Researcher: The target is a GIY-YIG nuclease superfamily protein from unclassified Candidatus Omnitrophota.

Target sequence: MKKIKRKACFHVYILQCKNGTYYTGFTNDLKRRFKEHSTGRGARFLRGKGPFKLVYAKRYAYFLSAMRAERDVKKMSRKQKERLVAEHGNQSGMRLKG

Starting minibinder: SEELIESVFELGGIAFLLIKAPGDKELQKQMRKLLRKVIKKFGKKALRKAIKKELGDDPDKMPFMNVVMKFLKAQ

Backbone model:
């Protein structure tokens, strides 16, 4: 149990597509994953829907915390996600557009 | 169940650490111990299905699923 809580760097994030739809993701390397999405090598759902804007990102030190958070965010309605983006924005300090 | 889903997340966490240190015997032991516990409570089929559902649909999670499945098959 204790070793599951070794610190790392995960992100739960939201991308806004060109048409305004939101995509929620989980990654251990936000810059790499955003580049993959932006170059058509990321999620299948996102193909043809760029350019993307990173509108929310939150860093988690533990895998379990990040997985719980992603599951919670994916369950949110559009209005709930809009409130999340407005209140928390990009907390990672990264500004990514592509 | 929520307990099963949480167990899958814990297994994924051990898998993440094992990707970084594949020969770590303590992590391997922790993975096997948790798998045996979850199999006893929920059954191997239910656990396999939950692993695929929670870790199987995302390329960033697939490596964790693959590690967990490797250990599950050995149980």

All structures and binding effects here are computed, not measured.

What does aspartate in place of Gly13 do in the binder's first helix?

Modeller: The mutant ranks better and becomes the parent. Glycine only grazed target Phe63, whereas aspartate forms a salt bridge with target Arg6 and rests against Leu64. An acid probably suits this spot because the neighbouring target loop is so basic.

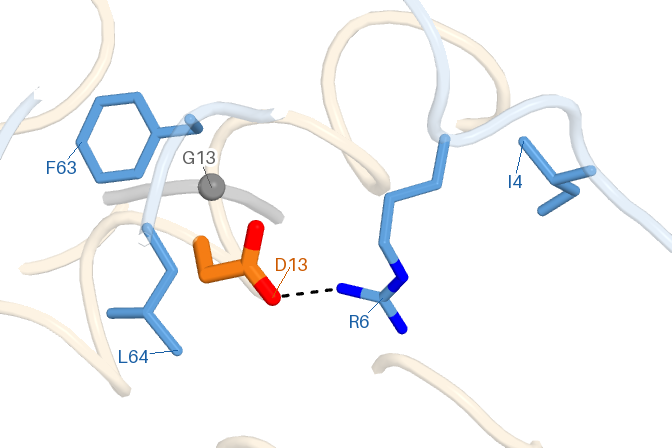
Aspartate in place of Gly13 near target Arg6, Phe63 and Leu64, with the old side chain gray, the new orange and the target blue. Here and below, any dashes link polar atoms that lie close in one sampled model; the text follows the consensus of the predictions, so the two can differ.

Researcher: And isoleucine in place of Gly12, with valine in place of Phe64 in the fourth helix?

Modeller: Computed binding goes down, so the parent stays. Both new side chains meet target Phe63, but binder Phe9 loses target Met67 and binder Glu2 loses its salt bridge to Lys75. Neither substitution can be blamed alone.

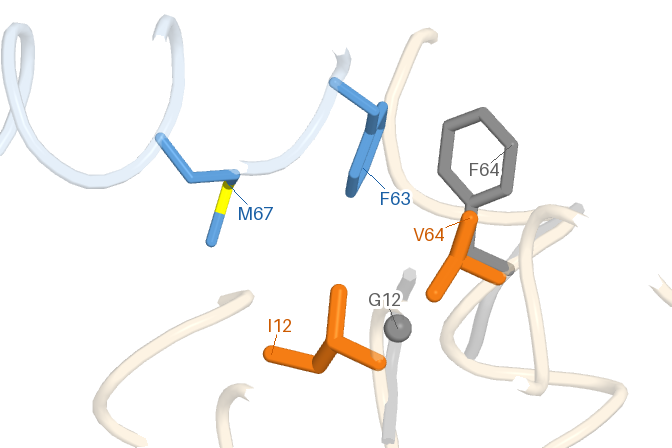
Isoleucine in place of Gly12 and valine in place of Phe64, with target Phe63 and Met67.

Researcher: What about tyrosine in place of Phe9 in the first helix, and asparagine in place of loop residue Asp58?

Modeller: This pair outperforms the parent in silico and is kept. Tyrosine preserves the ring's contacts with target Met67, Arg68 and Arg71. Asparagine trades a salt bridge with target Arg33 for a hydrogen bond to Phe26's backbone, and may also ease repulsion from target Glu70.

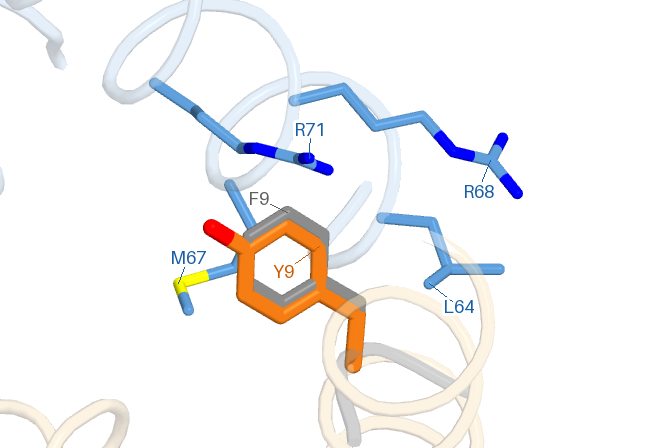
Tyrosine in place of Phe9, with target Met67, Arg68 and Arg71.

Researcher: Suppose we put arginine in place of both Tyr9 and the fourth helix's Lys61?

Modeller: That ranks far worse and is dropped. No reliable binding arrangement emerges, so contacts cannot explain it. Plausibly, a positive charge is unwelcome where tyrosine lay against two target arginines, though the substitution at 61 may matter too.

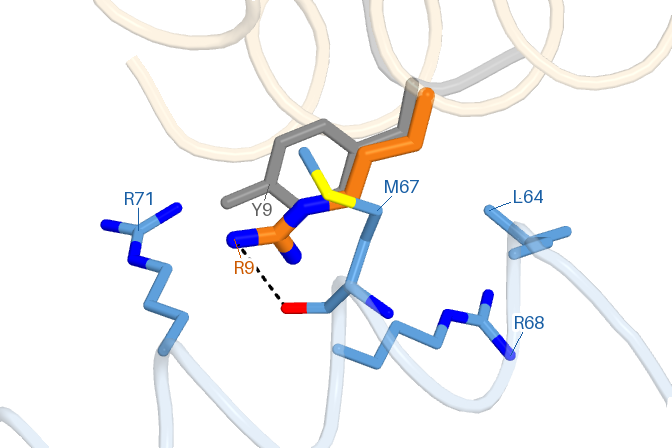
Arginine in place of Tyr9, with target Met67, Arg68 and Arg71.

Researcher: How about serine in place of Phe16, glutamate in place of Leu17 and glutamine in place of Lys20, all in the first helix, plus aspartate in place of Lys45 in the third?

Modeller: Computed binding goes up, and all four carry forward. Serine touches target Phe63, where phenylalanine lay against Ala8 and Phe10. Leucine merely leaned on target Ile4 and Arg6, while glutamate binds Arg6 through a salt bridge and a backbone hydrogen bond. Glutamine keeps the bond to target Lys7's backbone, and position 45 makes no lasting contact. Together they make the binder more negative, which probably suits this basic target.

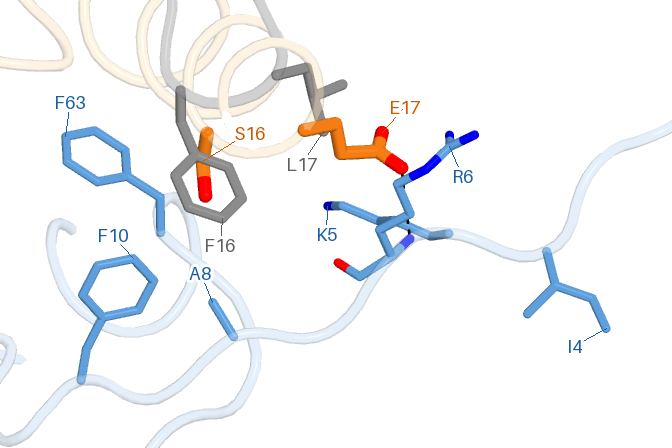
Serine in place of Phe16 and glutamate in place of Leu17, with target Lys5, Arg6 and Phe63.

Researcher: What of leucine in place of Tyr9, valine in place of Asp13, tryptophan in place of Ala21 and threonine in place of Asp60?

Modeller: The mutant underperforms badly in silico and is discarded. The binder shifts, putting leucine against target Phe10 and the loop's tryptophan against Tyr23. Gone are Asp13's salt bridge to target Lys5 and its bonds to the Phe63 and Leu64 backbone, as are the fourth-helix Asp60's links to target Thr27 and Arg32. These acids may help fix the orientation.

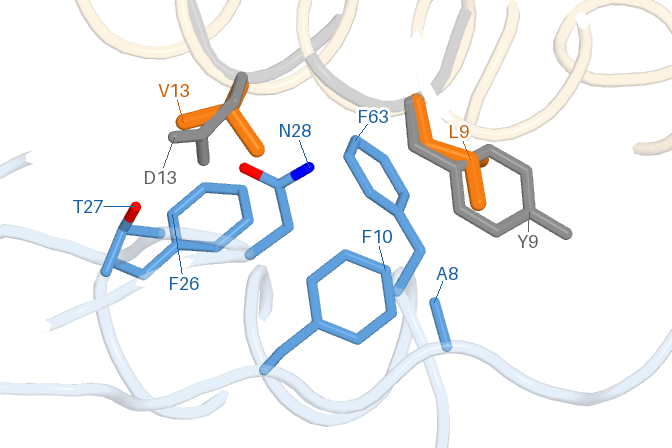
Valine in place of Asp13 and leucine in place of Tyr9, with the old binder overlaid on the new pose near target Phe10, Phe26 and Thr27.

Researcher: And alanine in place of Ile5, lysine in place of Gly12, arginine in place of Asn58 and glycine in place of Asp60?

Modeller: It ranks far worse, leaving the parent unchanged. The binder docks differently, with lysine pairing with target Glu70. Positions 5, 58 and 60, which held target Arg71, Phe26 and Arg32 respectively, lose steady contact altogether.

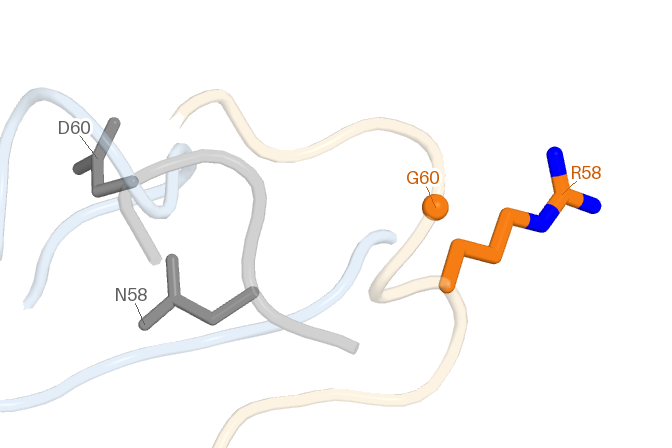
Glycine in place of Asp60 and arginine in place of Asn58, with the old binder overlaid on the new pose and no target residue near enough to draw.

Researcher: What happens with phenylalanine in place of Asn58 and histidine in place of Lys61?

Modeller: Computed binding falls steeply, so neither is kept. Phenylalanine's side chain cannot hydrogen-bond to target Phe26's backbone and only brushes Lys74. Histidine still lies against target Phe26 and Met67, but the salt bridge to Glu70 becomes a hydrogen bond. Either loss could matter.

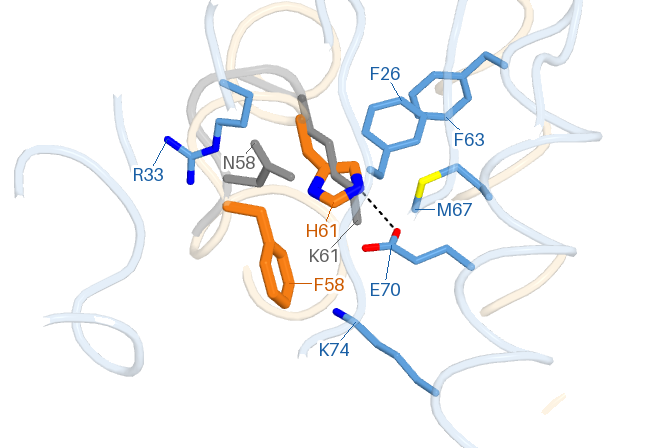
Histidine in place of Lys61 and phenylalanine in place of Asn58, with target Phe26, Met67, Glu70 and Lys74.

Researcher: And alanine in place of Glu10, in the first helix?

Modeller: The ranking is about the same, and the parent stays. Contact with target Leu64 fades, but binder Tyr9 picks it up, perhaps compensating.

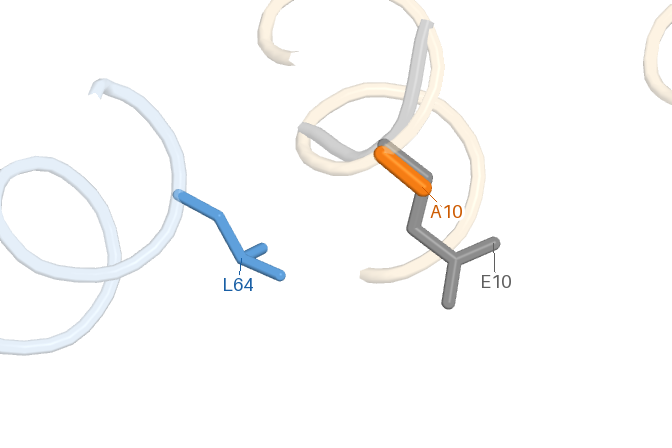
Alanine in place of Glu10, with target Leu64.

Researcher: How does tyrosine in place of Glu17 fare with isoleucine in place of Lys61?

Modeller: It underperforms in silico and is set aside. Tyrosine reaches target Tyr62 and isoleucine retains Phe26 and Met67, but the salt bridges to target Arg6 and Glu70 vanish. Nonpolar contact apparently does not make up for them.

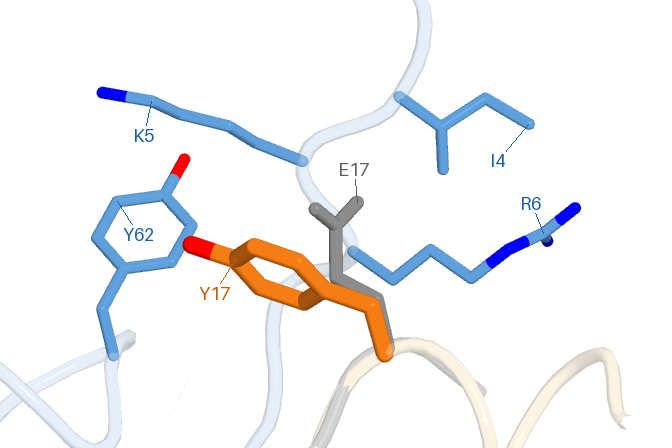
Tyrosine in place of Glu17, with target Lys5, Arg6 and Tyr62.

Researcher: What about threonine in place of Ile5, leucine in place of Glu17, aspartate in place of Asn58 and isoleucine in place of Val68?

Modeller: That ranks worse, so we keep the parent. Threonine has less contact with target Arg71, leucine loses the polar bonds to Arg6, and aspartate brings negative charge near Glu70. Position 68, in the fourth helix, stays off the interface.

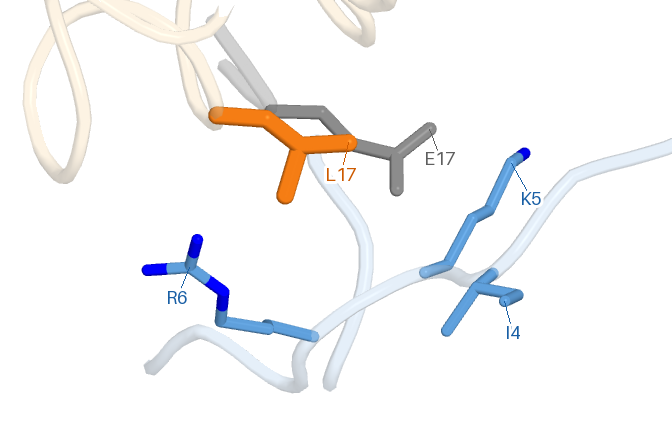
Leucine in place of Glu17, with target Ile4, Lys5 and Arg6.

Researcher: And serine in place of Ala21 alone?

Modeller: Computed binding is essentially unchanged, so it is not adopted. Serine adds a hydrogen bond to target Arg6, which alanine already touched, perhaps only replacing a bond to water.

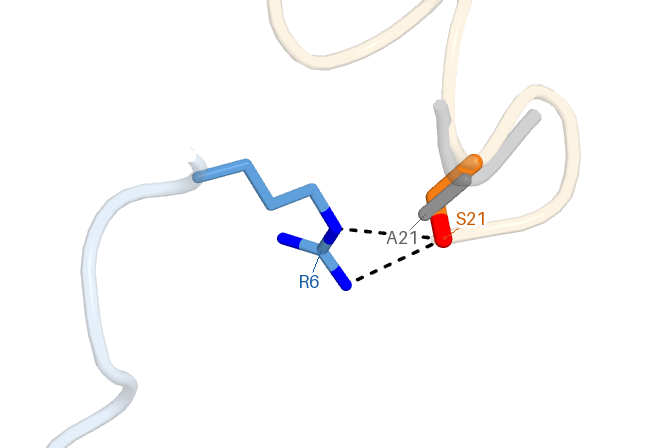
Serine in place of Ala21, with target Arg6.

Researcher: Consider glutamate in place of Asp13, leucine in place of Glu17, and serine in place of both Asp24 and Asn58.

Modeller: The parent stays, because this mutant ranks worse. The longer acid at 13 keeps its backbone bonds but loses target Lys5. Positions 17 and 24, the latter in a loop, give up their salt bridges to target Arg6, and 24 also loses Lys3. Ser58 misses the bond to target Phe26. A looser hold on the basic loop is a likely contributor.

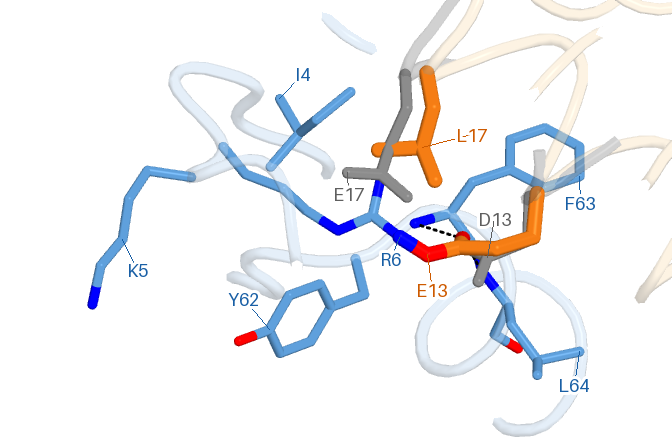
Glutamate in place of Asp13 and leucine in place of Glu17, with target Lys5, Arg6, Phe63 and Leu64.

Researcher: What does methionine in place of Gln20 do?

Modeller: It ranks level with the parent, which stays. Methionine still lies along target Arg6, and the lost hydrogen bond to Lys7's backbone seems dispensable.

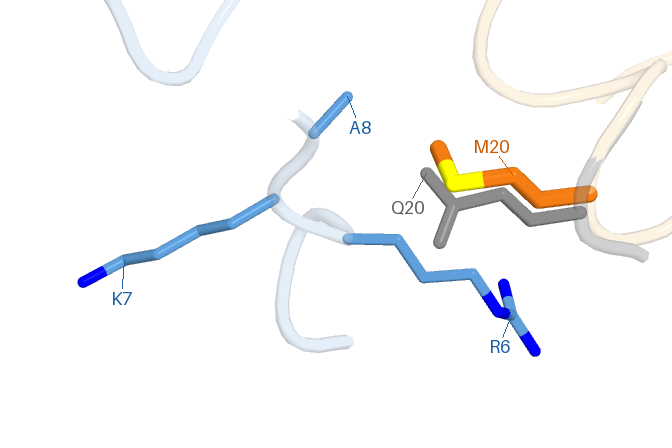
Methionine in place of Gln20, with target Arg6 and Lys7.

Researcher: And leucine in place of Glu2, with proline in place of Leu27 in the second helix?

Modeller: Computed binding hardly moves, and neither is retained. Leucine forfeits salt bridges to target Arg71 and Lys75, perhaps cheaply because they lie at the helix tip. Position 27 only skimmed target Arg6 and now has no steady contact.

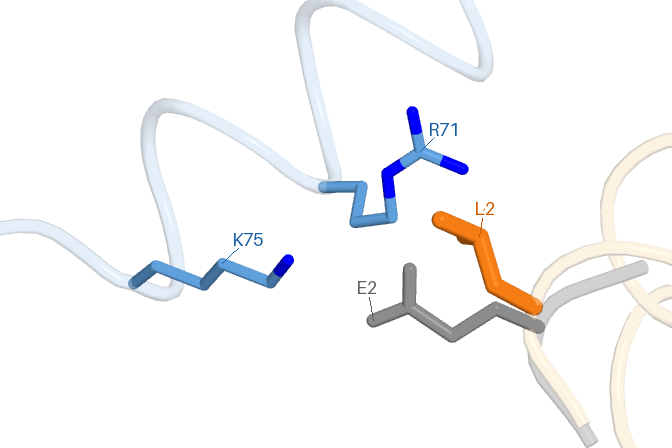
Leucine in place of Glu2, with target Arg71 and Lys75.

Researcher: What about lysine in place of both Gln20 and Asn58?

Modeller: In silico it underperforms by a wide margin and is rejected. Lys58 gains a salt bridge to target Glu70 but sits near Lys74. Lys20 loses target Arg6 and Lys7, while binder Asp13 and Glu17 lose Lys5. Added positive charge plausibly unsettles these basic surroundings.

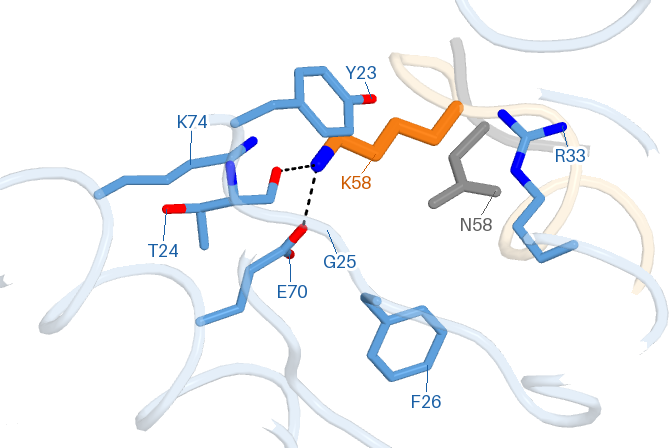
Lysine in place of Asn58, with target Thr24, Phe26, Glu70 and Lys74.

Researcher: Which design is best overall?

Modeller: The current parent, which ranks far better than the start and has a confidently predicted interface. It carries Tyr9, Asp13, Ser16, Glu17, Gln20, Asp45 and Asn58.

Final sequence: SEELIESVYELGDIASELIQAPGDKELQKQMRKLLRKVIKKFGKDALRKAIKKELGDNPDKMPFMNVVMKFLKAQ

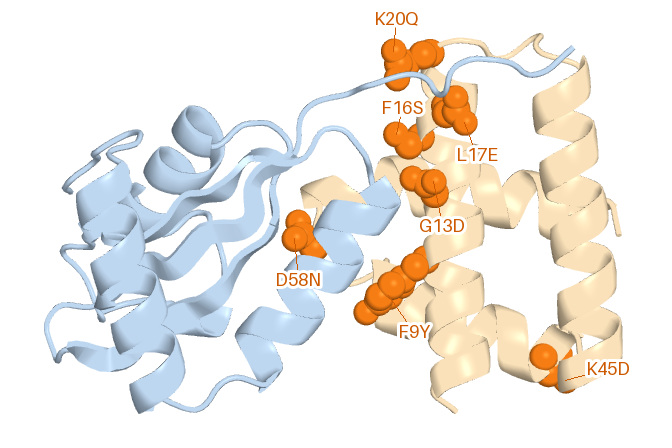
The final complex, with the target pale blue, the binder pale orange and the changed side chains as orange spheres.

Researcher: What does this target want from a binder?

Modeller: The predictions favor acids at binder positions 13, 17 and 24, facing target Lys3, Lys5 and Arg6, and an aromatic ring at 9 against target Met67, Arg68 and Arg71. They also favor neutral, polar Asn58 at target Phe26's backbone, Asp60 at Thr27 and Arg32, and Lys61 paired with Glu70. Binder positions 2, 10, 20 and 21 tolerate some change. They disfavor replacing those central charged residues with hydrophobic ones, placing bulky or charged residues at 58, and adding positive charge near the target's basic patches. Only Asp13's benefit was isolated, so the other preferences are inferred from combined substitutions.